# Mutating a minibinder against PTS sugar transporter subunit IIA

The target is PTS sugar transporter subunit IIA from Lactobacillus.

Target sequence: MDNFLIVSHGEYAKATLASCEMIAGKLSNVKAIAFKQTMNQDDLLDEIAQTAESFEQVPTIIVDIAGGTPANAALRYYCGYCWRHSSECCITLPTDSS

Starting minibinder: SVTPAIIKPDRVITLTFRRDRIIIRVYDMRSGRLREEATLPPDAGFREIARKLKEIAGIPRKAALLAYRTGLLVRNQ

Every structure and binding outcome here is computed, and none is measured.

## R21E, K62Q and L73I

So here's the deal with this mutant: it is predicted to bind better, and becomes the baseline. Two previously idle positions in the binder's second helix now reach the target. Q62 rests on target F4 and hydrogen-bonds to target N29, while I73 meets target Y12. Loop position 21 stays unengaged, so the helix probably supplies the gain.

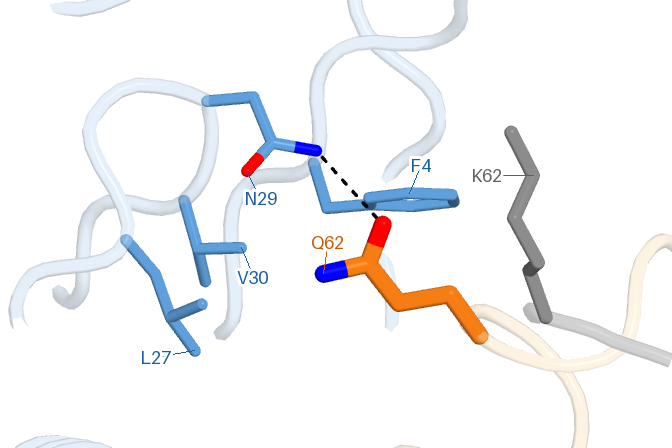
K62Q near target F4, L27, N29 and V30, with the old side chain gray, the new one orange and target residues blue. Here and below, any dashes link polar atoms that lie close in one sampled model; some don't hold up in repeat predictions, and the text doesn't count them.

## K8R, R69L and T70R

This mutant's predicted affinity falls sharply. In the binder's first strand, R8 adds a hydrogen bond to target T60. In the helix, however, L69 only grazes target C20, and position 70 loses its contact with target D64 and its backbone hydrogen bond to target Y12. Arginine may fit poorly there.

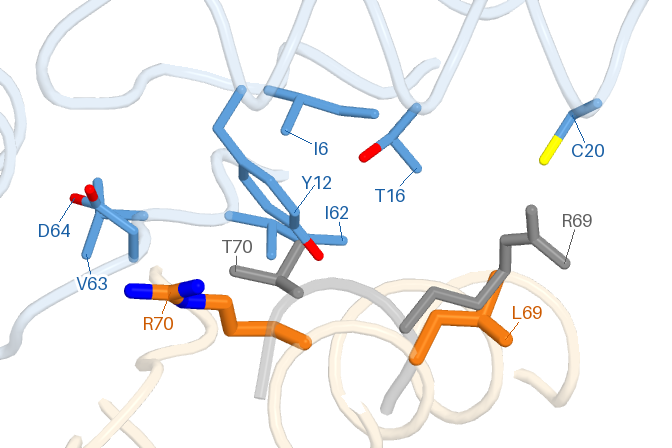
T70R and R69L beside target Y12, C20 and D64.

## P60H and R61E

Relative to the baseline, this pair strengthens the modelled association and is carried forward. The binder's loop residue P60 only brushed target D2 and F4, and neither new residue makes a lasting contact. Farther away, binder I73 gains target T16 and binder Q77 gains target Y12, but the local contacts don't explain the improvement.

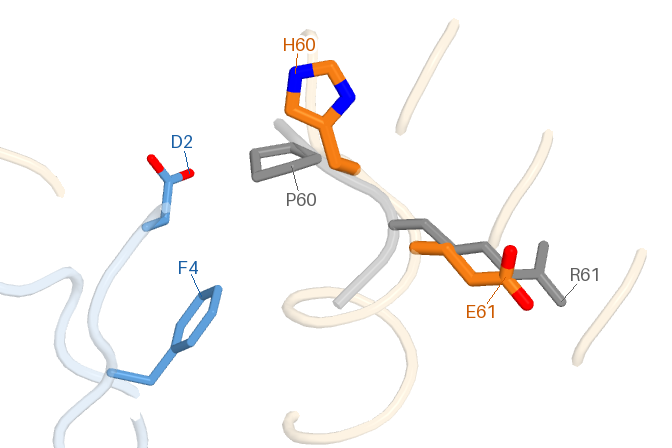
P60H and R61E near target D2 and F4.

## R69E and T70L

There is reason to expect that these helix mutations make binding stronger, and both join the baseline. Where threonine contacted only target D64, leucine nestles among target Y12, T16, I62, V63 and D64. Position 69 stays against target C20 but gives up a hydrogen bond to target S19. Filling a partly hydrophobic pocket plausibly outweighs that loss.

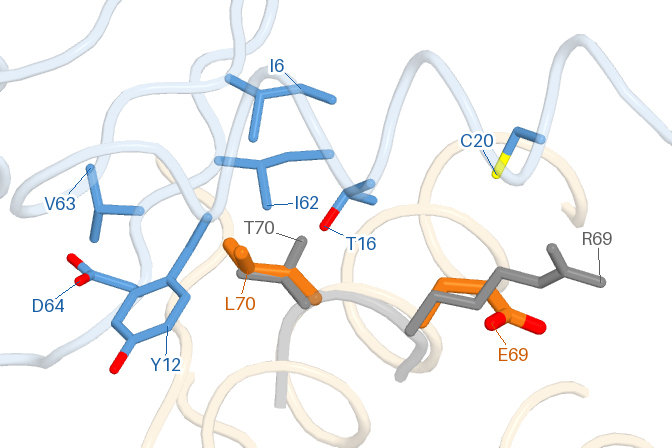
T70L and R69E among target Y12, T16, C20, I62 and D64.

## S1M, A67V and L70H

These substitutions greatly reduce predicted affinity. Of leucine's pocket partners, the more polar histidine keeps only target Y12. At the binder's tip, M1 loses serine's hydrogen bond to target D96, while V67 in the helix presses more closely on target I62. The disrupted pocket is a likely contributor.

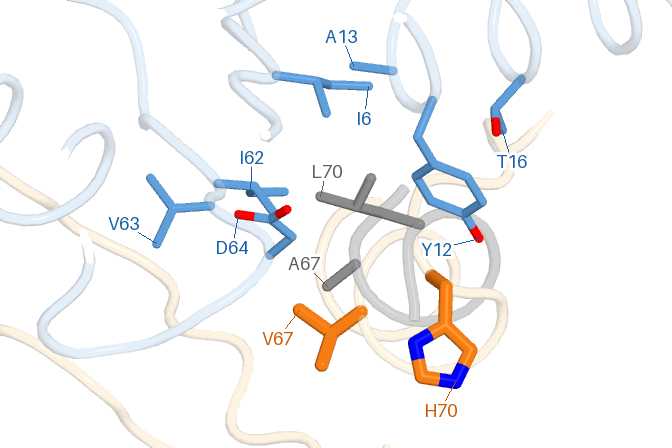
L70H and A67V near target Y12, T16 and I62.

## I6P, Q62H and L70V

Here's the deal with this trio: predicted binding is far worse. No reliable bound arrangement emerges, so the new contacts are unknown. Binder I6 normally lies on target I62, within a strand that pairs with the target's backbone. Proline could distort that strand, though the helix mutations may also hurt.

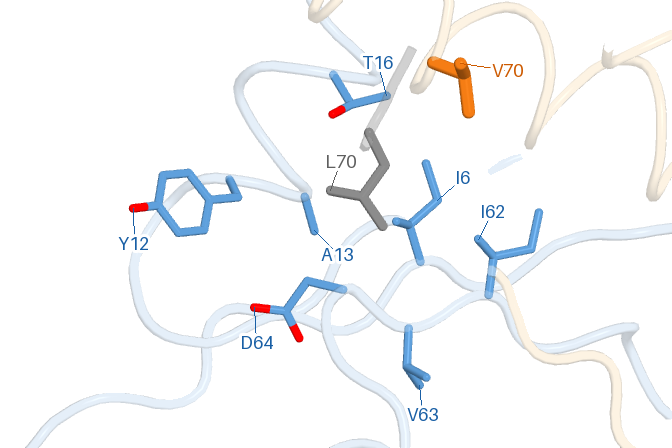
L70V laid onto the baseline's pose, near target Y12, T16 and I62.

## R30K and A67P

The mutant's computed affinity drops steeply. Binder loop position 30 trades a hydrogen bond with target S86 for contact with target E88. P67 touches target I62, but nearby binder L70 and I73 lose target V63 and Y12, respectively. Proline lacks a backbone NH and may be unsettling the helix.

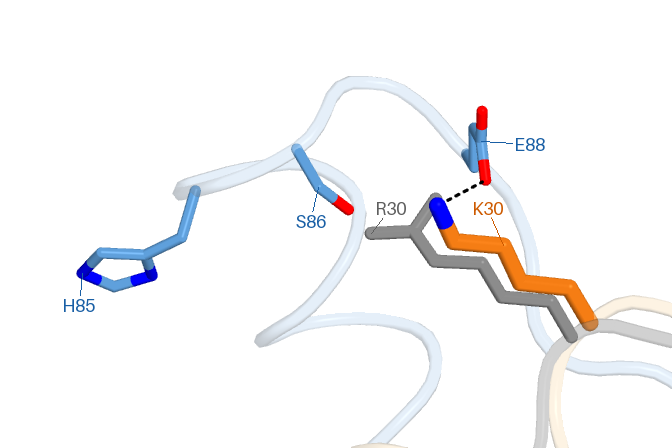
R30K beside target H85, S86 and E88.

## A5N and K8F

Compared with the baseline, these first-strand mutations weaken the predicted association. N5 keeps the backbone hydrogen bond to target V63 and adds packing against target V63 and A66, while F8 sits on target T60 as lysine did. Binder R18 loses its salt bridge to target D96, but the contacts offer no clear cause.

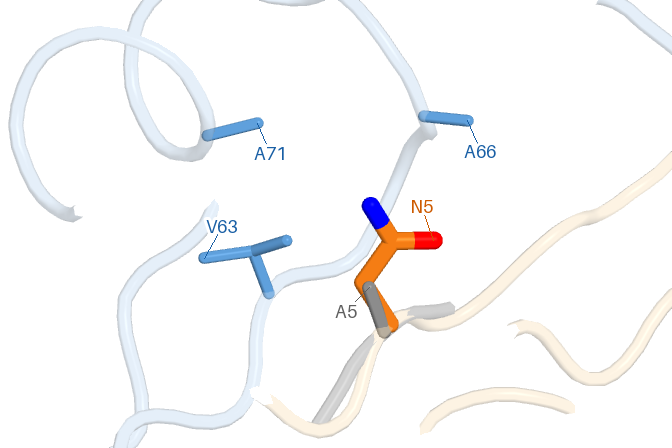
A5N near target V63, A66 and A71.

## Y27V, A63F and L70N

Expect much weaker binding from this combination. Polar N70 touches only target I6 and T16, abandoning most of leucine's partners. The bulkier F63 keeps target F4 and adds target I62, yet neighboring binder Q62 loses target F4 and N29. In the third strand, V27 lets go of target P94. A poorly seated helix could explain the loss.

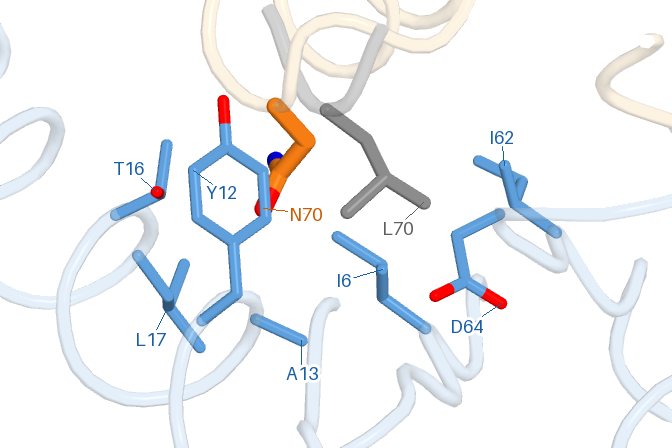
L70N among target I6, Y12, T16 and I62.

## R18F and Y27M

These substitutions are roughly neutral for predicted affinity, so the baseline stands. The binder's loop loses R18's salt bridge to target D96, and its third strand loses Y27's contact with target P94. Neither replacement finds a steady partner, which suggests both interactions are dispensable.

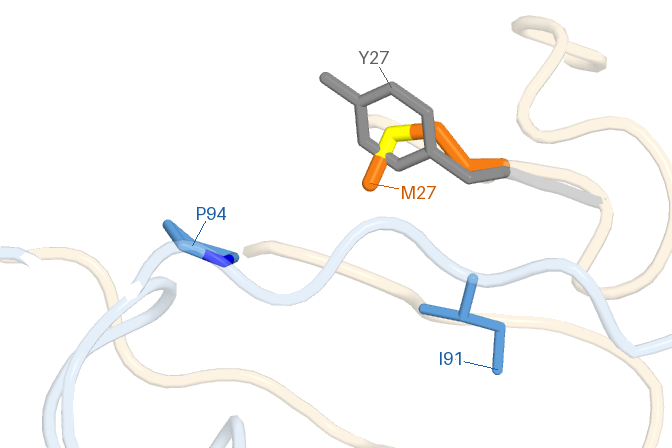
Y27M near target I91 and P94.

## I6W and Y27A

The deal with this mutant is much poorer predicted binding. W6 spreads across target T60 and I62, while binder I7 shifts its packing from target I61 to A71. A27 loses target P94, but that loss was tolerated with Y27M, so suspicion falls on the large ring disturbing the first strand.

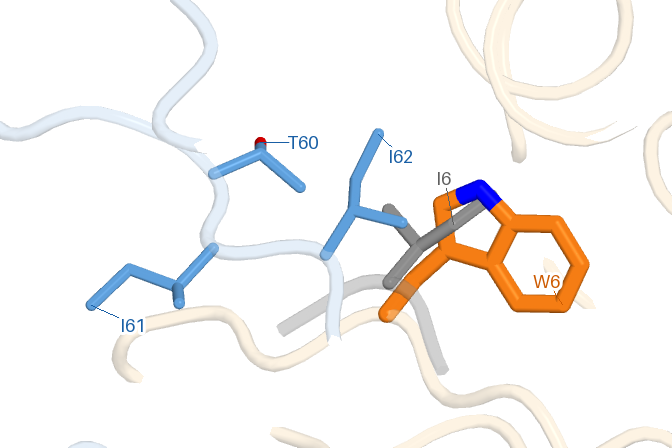
I6W beside target T60, I61 and I62.

## T3N, I6Y and Y27W

Modelled affinity decreases greatly for this mutant. In the opening loop, N3 keeps its backbone bond to target A66 but swaps packing there for a hydrogen bond to target S97. W27 covers target L93 as well as P94. Although Y6 retains target I62, binder I7 again loses its packing on target I61, hinting at the same trouble with aromatic bulk.

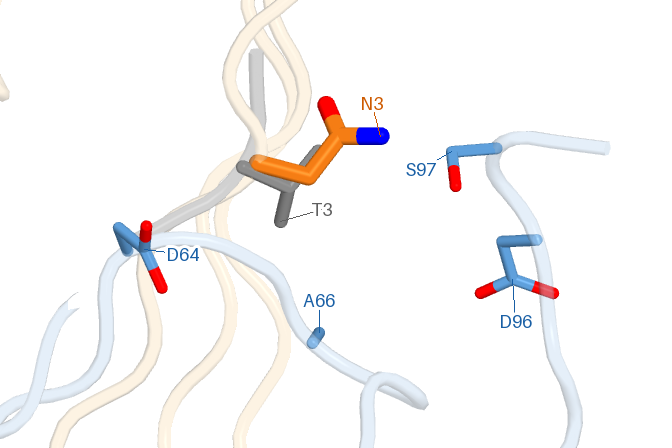
T3N near target A66, D96 and S97.

## P4K and A67E

Against the baseline, this pair greatly weakens the computed association. Loop position 4 skims the target before and after. E67 loses alanine's light touch on target I62, and binder L70 slips from target V63 and D64. A charge facing hydrophobic isoleucine may push the helix out of place.

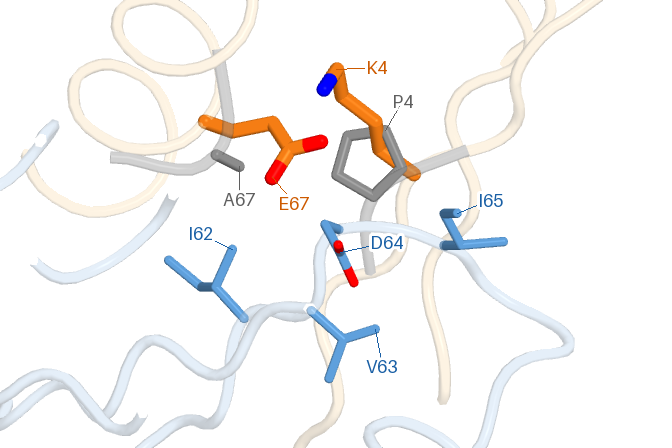
P4K and A67E along target I62, V63, D64 and I65.

## T3F and I6W

There is reason to expect far weaker binding here. F3 preserves the backbone bond to target A66 but moves its packing to target D96. W6 again spans target T60 and I62, and binder I7 loses both its packing on target I61 and its backbone hydrogen bond to target Y78. The recurring disturbance points toward position 6.

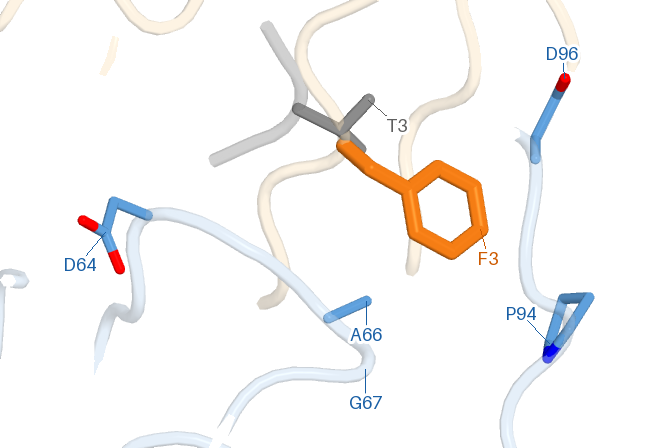
T3F near target A66, P94 and D96.

## D28K and Q77E

These mutations leave predicted affinity about the same and are not kept. Third-strand position 28 still only brushes target I91, and the binder's last residue still leans on target Y12. Charge seems to matter little at these peripheral sites.

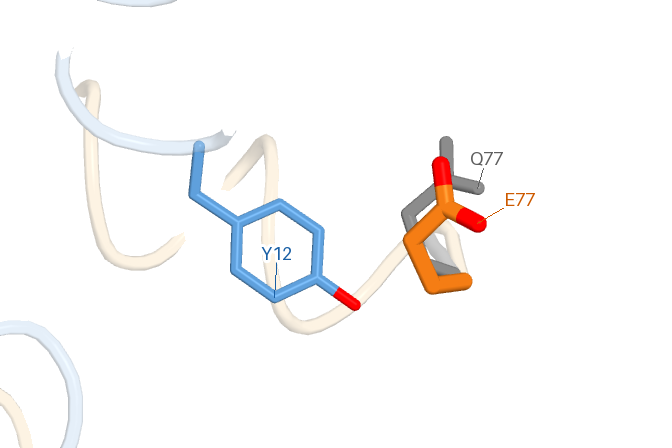
Q77E beside target Y12.

## V12I, R30Q and L66M

Here's the deal with this set: predicted binding is about the same, and the baseline stays. In the second strand, I12 keeps target I91 and exchanges target L93 for L75. In the helix, M66 retains target F4, V30 and I62 and adds target I6. Both swaps preserve hydrophobic character. Q30 loses the hydrogen bond to target S86, suggesting that proline was the greater problem when R30K accompanied A67P.

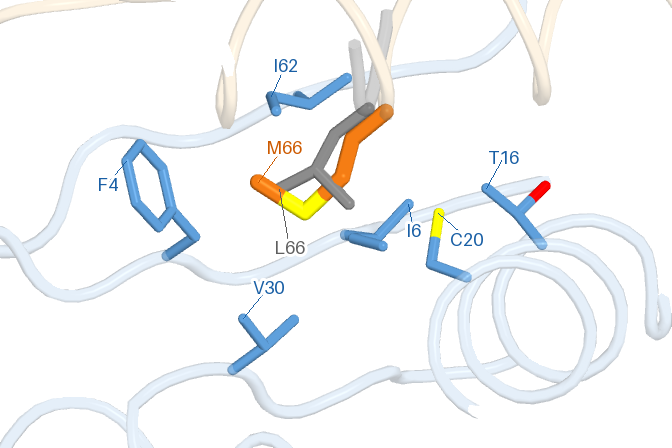
L66M among target F4, I6, V30 and I62.

## G32I and L70W

These substitutions sharply reduce predicted affinity. Loop position 32 goes from grazing target I91 to resting on target C90. W70 reaches target V7, S8 and A13 but leaves target T16 and I62. Meanwhile, binder L66 loses target V30, and binder I73 loses target A15 and T16. Tryptophan may be gaining contacts at its neighbors' expense.

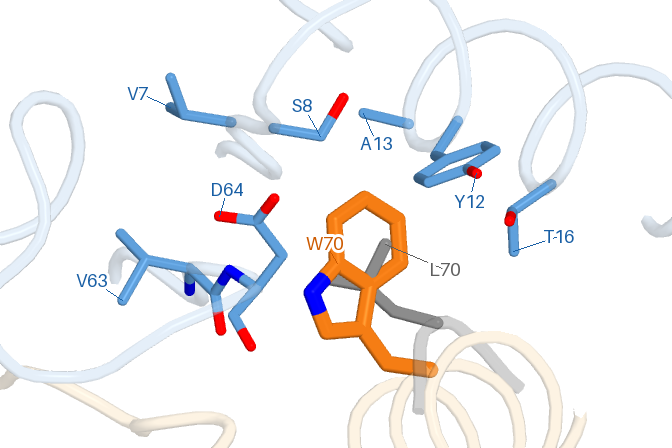
L70W among target V7, S8, Y12, A13 and T16.

## The resulting design

The best design carries R21E, P60H, R61E, K62Q, R69E, T70L and L73I. It is predicted to bind far better than the starting design, with a confidently modelled interface.

Final sequence: SVTPAIIKPDRVITLTFRRDEIIIRVYDMRSGRLREEATLPPDAGFREIARKLKEIAGIHEQAALLAYELGLIVRNQ

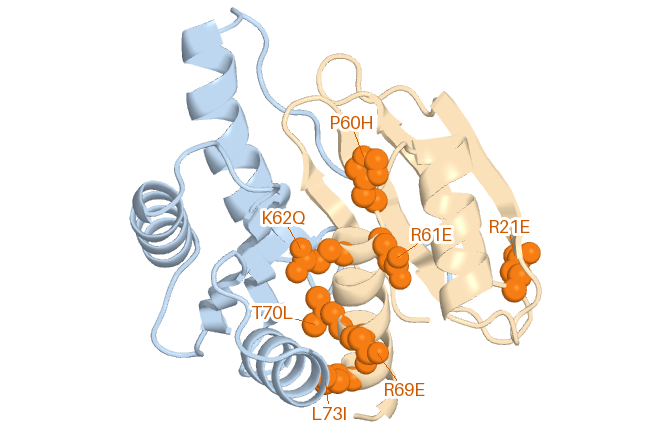
The whole final complex, with the target pale blue, the binder pale orange and side chains that differ from the start as orange spheres.

## What this target wants from a binder

The predictions favor an interface built on a strand and a helix. Along the binder's opening loop and first strand, T3, A5 and I7 form backbone hydrogen bonds with target A66, V63 and I61. Isoleucines at binder positions 6 and 7 add hydrophobic packing. Every mutant with proline or an aromatic ring at position 6 fares far worse.

On the helix, the predictions favor medium-sized hydrophobic side chains: leucine or methionine at 66 against target F4, V30 and I62, leucine at 70 between target Y12, T16 and I62, and isoleucine at 73 against target Y12, A15 and T16. Glutamine at 62 adds a hydrogen bond to target N29. Position 67 appears best left as alanine, since mutants with valine, proline or glutamate there all suffer. So do those with arginine, histidine, asparagine, valine or tryptophan at 70, suggesting that shape matters along with hydrophobicity.

Binder positions 18, 28 and 77 look more forgiving. Because every mutation comes with others, these preferences remain inferences, but overall the predictions favor an undisturbed strand and a snugly seated helix over extra contacts from bulky side chains.